Biochemist: How does a binder grip helices that mix carboxylates with greasy side chains? Burying the hydrocarbon is favorable, but an acid stripped of water needs a polar partner. That is the problem posed by a ryanodine receptor Ryr domain-containing protein from Phycisphaerales.

The target sequence: MSRPRDVLPPDRLADAAEAALQAAVEFADHNNGAWVYPAALMGTPDQPDCLAPYTKWEIEQACEFLVRLGYIEKRAA

The starting nanobody: EVQLVESGGGVVQPGGSLRLSCVASRITVSNRFNAWYRQTPGNQRDWLATILLFDITMYADSVKGRFTVSRDNAKNTVYLQMNSLRPEDTALYYCRDRRDNYWGQGTLVTVSS

Structural biologist: Every structure and shift in binding here is computed, not measured. Numbering runs sequentially along each chain, without an antibody scheme. Initially, the binder's CDR2 covers hydrophobic residues, framework Tyr37 and Trp47 meet target Asp11, and Arg96 in CDR3 forms a salt bridge with target Asp15.

Biochemist: The first trial gives the binder isoleucine in place of Leu52, lysine in place of Leu53 and proline in place of Arg98. Does that reduce binding?

Structural biologist: Yes, predicted binding falls sharply. In the parent sequence, the best design so far, Leu52 touches target Ala14, Leu53 lies against target Glu18, Leu21 and Gln22, and Arg98 hydrogen-bonds to that glutamine. The variant has no reliable placement, so disruption of these contacts is only an inference.

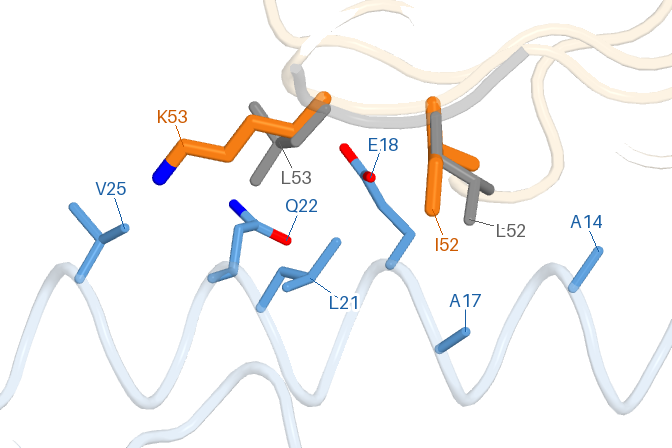
Lysine in place of Leu53 and isoleucine in place of Leu52, overlaid on the parent pose near target Ala14 and Leu21, with old side chains gray, new ones orange and target residues blue. Each close-up shows one of several predicted models, with close polar atoms joined by dashes; a bond that most other predictions lack is treated as absent in the text.

Biochemist: With tyrosine in place of Phe33, isoleucine in place of Leu53 and serine in place of Asp100, is the binder stronger or weaker?

Structural biologist: Weaker, by prediction, and its pose is uncertain. Phe33 in CDR1 and Leu53 both lean on target Glu18, where an added hydroxyl or altered branching may fit poorly. Asp100 has no stable contact to lose.

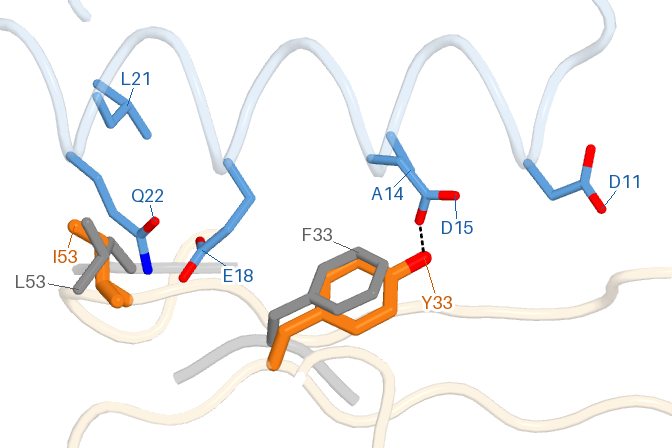
Isoleucine in place of Leu53 and tyrosine in place of Phe33, near target Asp15, Glu18 and Leu21.

Biochemist: Estimate the effect of lysine in place of Arg32 with tyrosine in place of Leu52.

Structural biologist: It likely impairs binding greatly, with no dependable pose predicted. Arg32 makes no lasting contact, whereas Leu52 rests on target Ala14, so I suspect the larger ring crowds that spot.

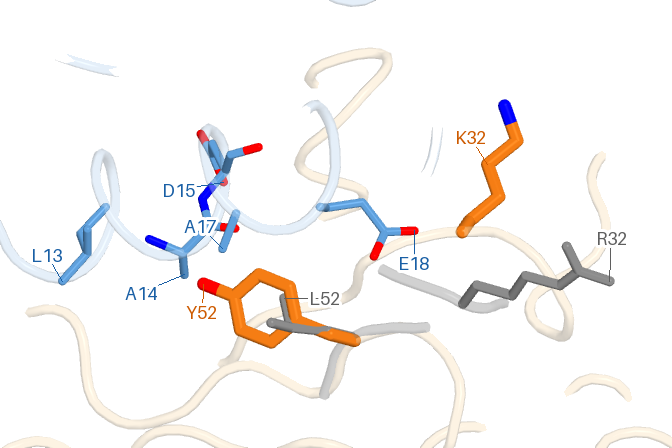
Tyrosine in place of Leu52 and lysine in place of Arg32, overlaid on the parent pose near target Ala14 and Glu18.

Biochemist: How would binding shift with tyrosine in place of Phe33, asparagine in place of Leu52 and threonine in place of Arg96?

Structural biologist: It is expected to weaken greatly. The new contacts are unclear, but threonine cannot reproduce Arg96's salt bridge to target Asp15, and asparagine offers target Ala14 less hydrocarbon than leucine does.

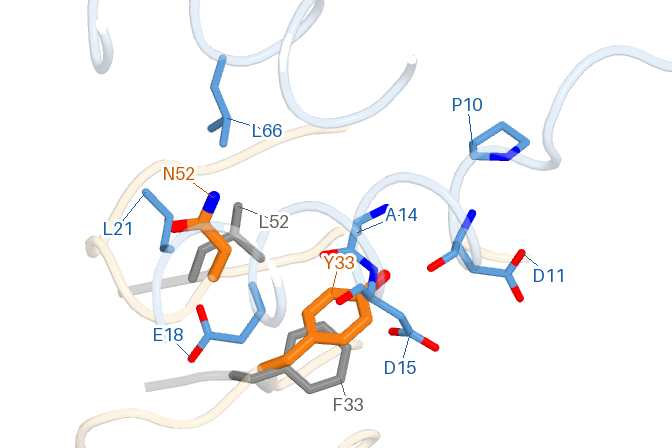
Tyrosine in place of Phe33 and asparagine in place of Leu52, overlaid on the parent pose near target Ala14 and Asp15.

Biochemist: Take glycine in place of Phe54, proline in place of Ile56 and glutamate in place of Met58. Does that reduce binding?

Structural biologist: Yes, steeply in the prediction, leaving no clear pose. The original CDR2 residues cover target Val25, Tyr71 and Phe65, respectively. Removing a ring, constraining the backbone and adding charge could each spoil that hydrophobic cover.

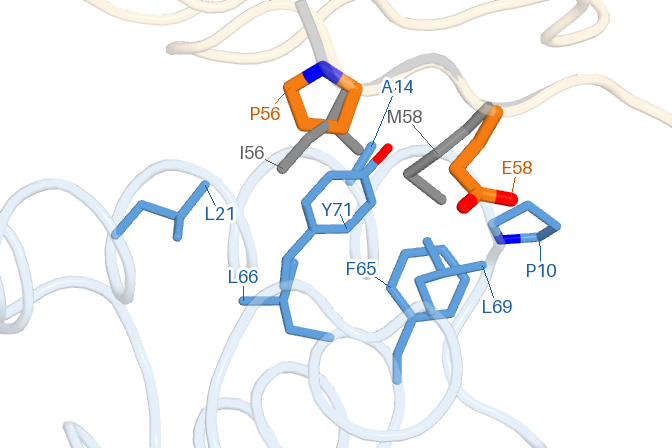
Glutamate in place of Met58 and proline in place of Ile56, overlaid on the parent pose near target Phe65 and Tyr71.

Biochemist: Is a variant with isoleucine in place of Leu52, tyrosine in place of Phe54 and arginine in place of Ile56 stronger or weaker?

Structural biologist: Much weaker, as modelled, so the starting design remains the parent sequence. Arginine may suit Ile56's spot against target Tyr71 poorly, but without a trustworthy pose the contacts cannot settle the cause.

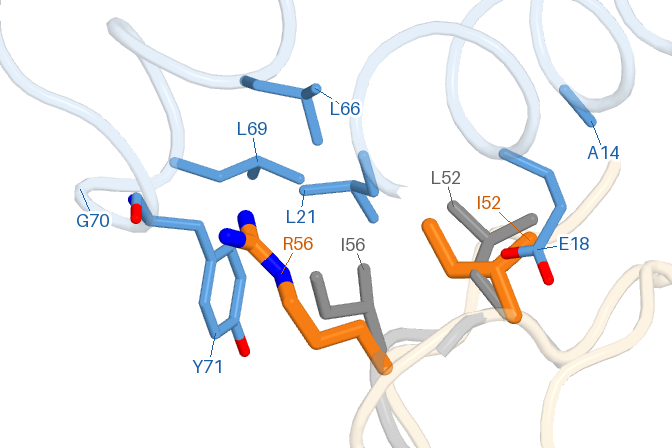
Isoleucine in place of Leu52 and arginine in place of Ile56, overlaid on the parent pose near target Ala14 and Tyr71.

Biochemist: What is your estimate for threonine in place of Asn31 and lysine in place of Arg98?

Structural biologist: Predicted binding improves, and both changes enter the parent sequence. Arg98's hydrogen bond to target Gln22 gives way to Lys98 lying against target Asp15, plausibly a good home for a positive charge. Position 31 makes no persistent contact either way, though it could contribute indirectly.

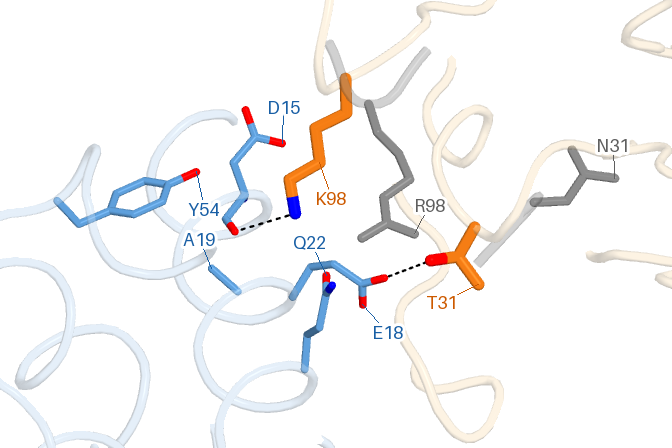
Lysine in place of Arg98 and threonine in place of Asn31, with target Asp15, Glu18 and Gln22.

Biochemist: How would binding respond to asparagine in place of Ile56, histidine in place of Lys98 and aspartate in place of Asn101?

Structural biologist: It is predicted to strengthen greatly, and all three carry forward. Where Ile56 simply touches target Tyr71, Asn56 hydrogen-bonds to it and reaches target Leu69. His98 hydrogen-bonds to target Asp15 and touches target Asp11, while position 101 still has no steady partner.

The pose also shifts. Phe33 gains target Ala14, Ala17 and a backbone hydrogen bond with Glu18, while binder Thr50 leaves target Ala14 and binder Leu52 leaves target Glu18 and Leu21. Better polar pairing and this reseating may both help, but no single change can take the credit.

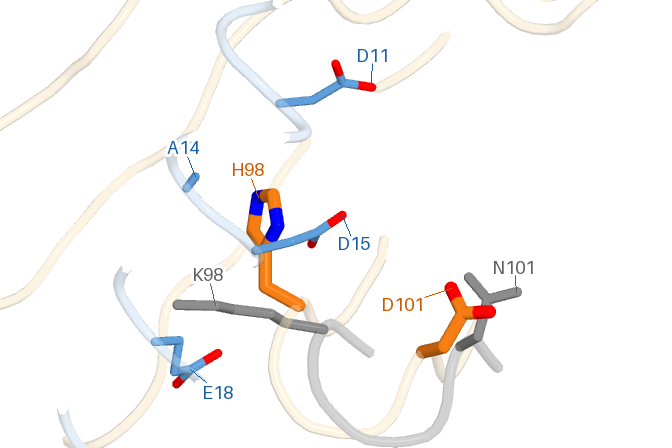
Histidine in place of Lys98 and aspartate in place of Asn101, with the old binder overlaid on the new pose near target Asp11 and Asp15.

Biochemist: Do isoleucine in place of Phe33, glycine in place of Phe54 and tyrosine in place of Asp100 reduce binding?

Structural biologist: Yes, the computed loss is large, with no settled pose. Phe33 now spans target Ala14, Ala17, Glu18 and Leu21, and Phe54 meets target Tyr71. Losing both rings probably removes considerable packing.

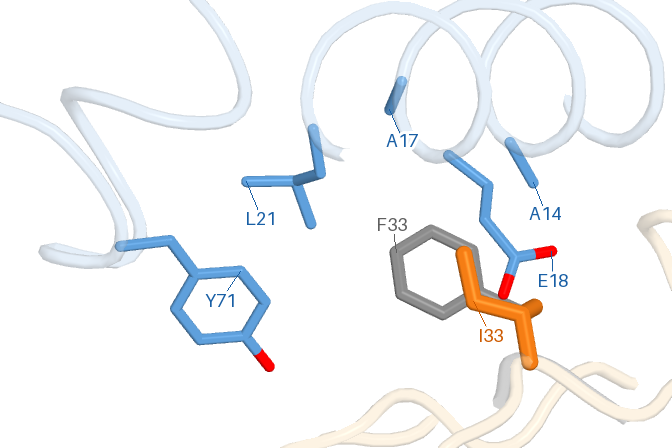
Isoleucine in place of Phe33, overlaid on the parent pose near target Ala17 and Leu21.

Biochemist: Stronger or weaker with tyrosine in place of Arg96, tryptophan in place of His98 and tyrosine in place of Arg99?

Structural biologist: Far weaker in the prediction, and not reliably placed. In the parent sequence, Arg96 and His98 engage target Asp15, while Arg99 forms a salt bridge with target Glu18. Bulky neutral rings presumably leave those acids poorly compensated.

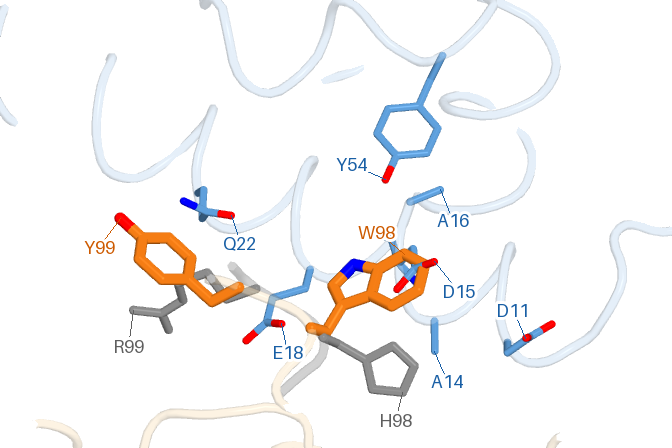
Tryptophan in place of His98 and tyrosine in place of Arg99, overlaid on the parent pose near target Asp15 and Glu18.

Biochemist: Estimate what proline in place of Phe33 and isoleucine in place of Met58 do.

Structural biologist: They likely impair binding severely, and no convincing complex is predicted. Proline lacks Phe33's broad face and could disturb its backbone hydrogen bond with target Glu18. Isoleucine may not match Met58's reach across target Pro10 and Phe65.

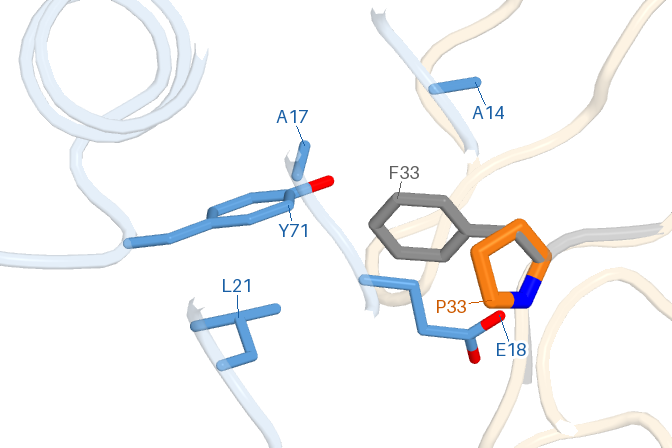
Proline in place of Phe33, overlaid on the parent pose near target Ala14 and Glu18.

Biochemist: How would binding move with leucine in place of Phe33 and glutamate in place of Phe54?

Structural biologist: Modelled binding drops sharply, and the pose is unresolved. Leucine may be an incomplete substitute for a flat ring against the helix, while glutamate brings charge to Phe54's place beside target Tyr71.

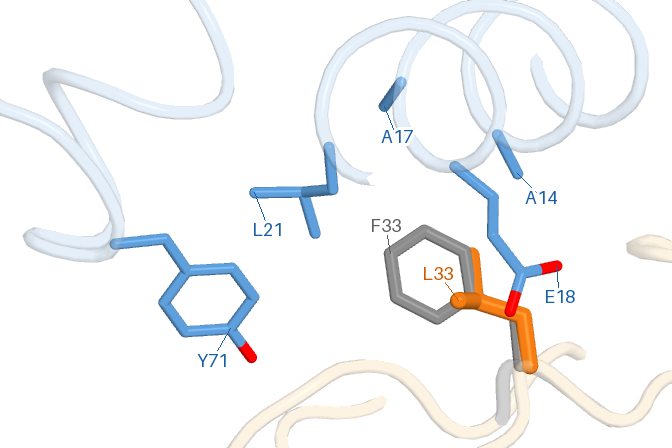
Leucine in place of Phe33, overlaid on the parent pose near target Ala17 and Leu21.

Biochemist: Do aspartate in place of Thr31, tyrosine in place of Phe54 and lysine in place of Asn56 reduce binding?

Structural biologist: No, predicted binding holds, though the changes are not kept. Position 31 still only grazes target Glu18, and Tyr54 preserves the contact with target Tyr71. Lys56 lacks asparagine's hydrogen bond but lies against target Leu69 and Tyr71, suggesting that bond is dispensable in this combination.

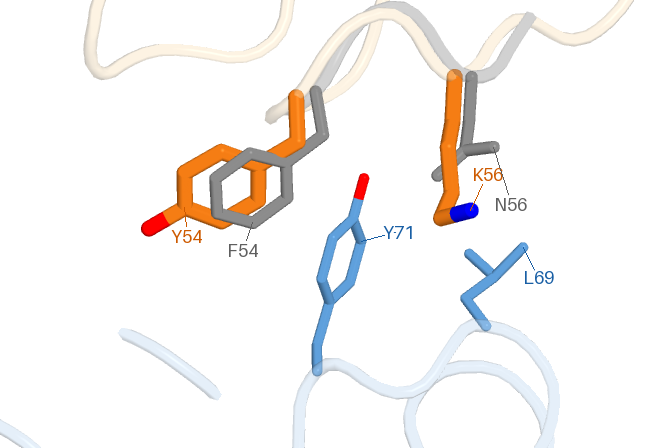
Lysine in place of Asn56 and tyrosine in place of Phe54, beside target Leu69 and Tyr71.

Biochemist: Is the binder stronger or weaker with isoleucine in place of Phe33 and leucine in place of Asn56?

Structural biologist: Much weaker, as computed, with no assured pose. Leucine cannot make Asn56's side-chain hydrogen bonds, but the previous trial tolerates losing the bond to target Tyr71. I therefore suspect the missing Phe33 ring, although this trial does not isolate it.

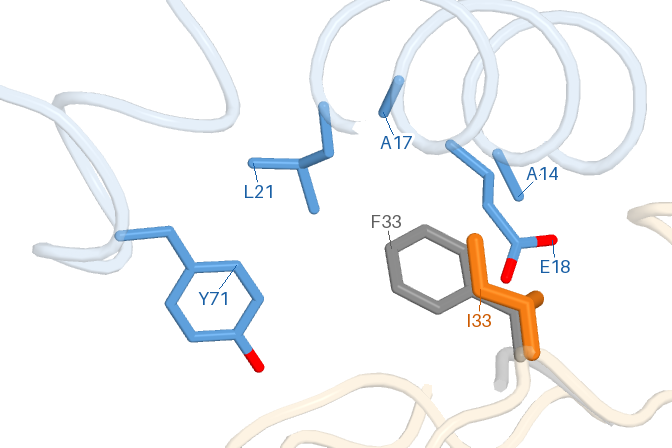
Isoleucine in place of Phe33, overlaid on the parent pose near target Glu18 and Tyr71.

Biochemist: What do you estimate for arginine in place of Phe33, isoleucine in place of Leu52 and proline in place of Arg96?

Structural biologist: Binding is expected to suffer greatly, and the new contacts are uncertain. Proline removes the charge paired with target Asp15. The other changes may disturb Phe33's seat on the helix and Leu52's present contacts with target Phe65 and Tyr71.

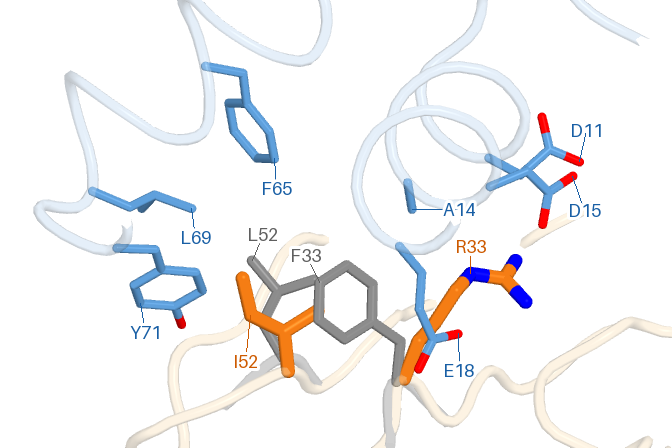
Arginine in place of Phe33 and isoleucine in place of Leu52, overlaid on the parent pose near target Glu18 and Phe65.

Biochemist: How would binding shift with lysine in place of Arg32 and tyrosine in place of Leu53?

Structural biologist: It weakens greatly in the prediction. Position 32 still just brushes target Glu18, and Tyr53 retains leucine's packing and backbone hydrogen bond with target Tyr71 while adding target Leu21. However, Asn56 loses target Leu69 and Arg99 loses target Gln22. The larger ring may unsettle the wider fit, though these losses hardly explain so large a drop.

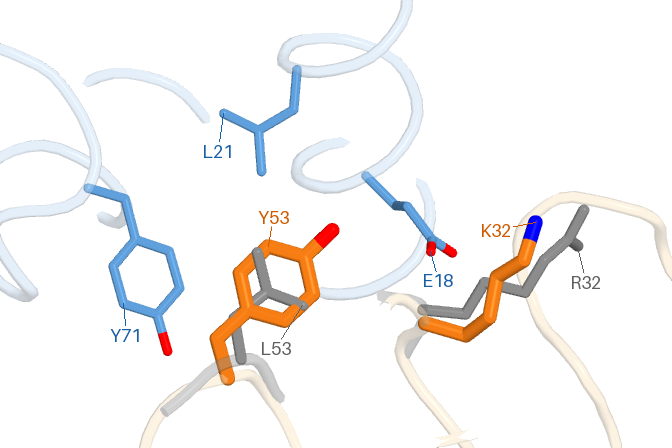
Tyrosine in place of Leu53 and lysine in place of Arg32, with target Glu18, Leu21 and Tyr71.

Biochemist: Do valine in place of Leu52 and methionine in place of Arg99 reduce binding?

Structural biologist: Yes, heavily by prediction, with no credible pose. Methionine cannot replace Arg99's salt bridge to target Glu18, and valine may fall short of target Phe65 and Tyr71.

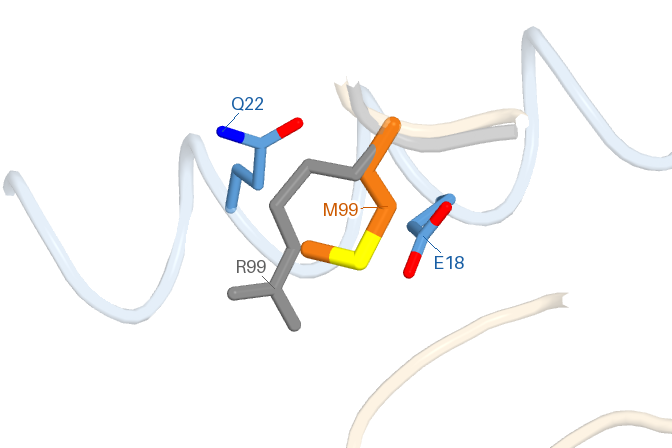
Methionine in place of Arg99, overlaid on the parent pose near target Glu18 and Gln22.

Biochemist: With leucine in place of Met58 and tyrosine in place of Asp100, is binding stronger or weaker?

Structural biologist: Far weaker, as modelled. Leu58 keeps target Phe65 but loses target Pro10, and position 100 still makes no stable contact. Methionine's reach may matter, yet contacts appear elsewhere, including a salt bridge from binder Arg32 to target Glu18, so the explanation is incomplete.

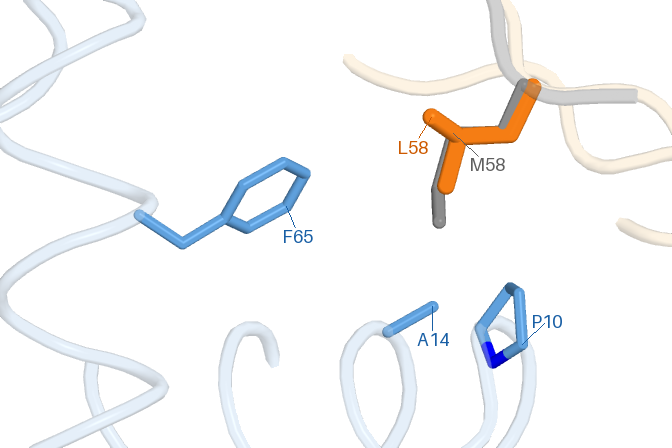
Leucine in place of Met58, near target Pro10, Ala14 and Phe65.

Biochemist: Which design is best overall, and what does this target want?

Structural biologist: The one carrying Thr31, Asn56, His98 and Asp101, which has a confidently modelled interface and is predicted to bind far better than the start.

Its sequence: EVQLVESGGGVVQPGGSLRLSCVASRITVSTRFNAWYRQTPGNQRDWLATILLFDNTMYADSVKGRFTVSRDNAKNTVYLQMNSLRPEDTALYYCRDHRDDYWGQGTLVTVSS

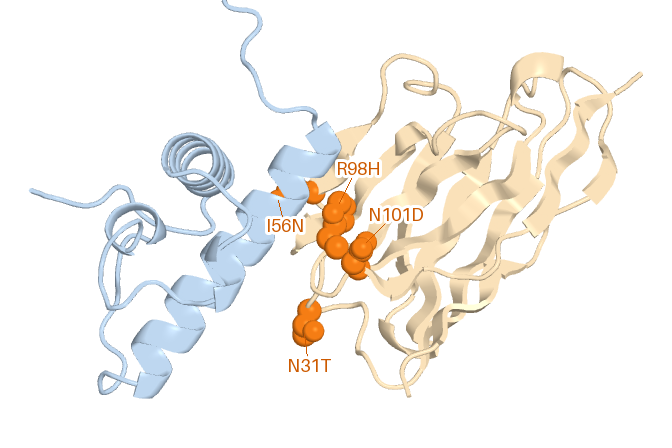
The whole final complex, with the target pale blue, the binder pale orange and side chains that differ from the start as orange spheres.

The predictions favor polar partners for the target's acids: Arg96 and His98 for Asp15, Arg99 for Glu18, and Tyr37 for Asp11. For packing, they favor the binder's Phe33 ring against the helix, Trp47 and flexible Met58 over target Pro10, and Leu52, Leu53 and an aromatic residue at 54 around target Tyr71. Binder position 56 accommodates asparagine or, in the combination tried, lysine.

They disfavor neutralizing Arg96 or Arg99, replacing Phe33, reshaping the two CDR2 leucines or Met58, and removing the ring at 54. Since every trial combines changes, each preference remains an inference.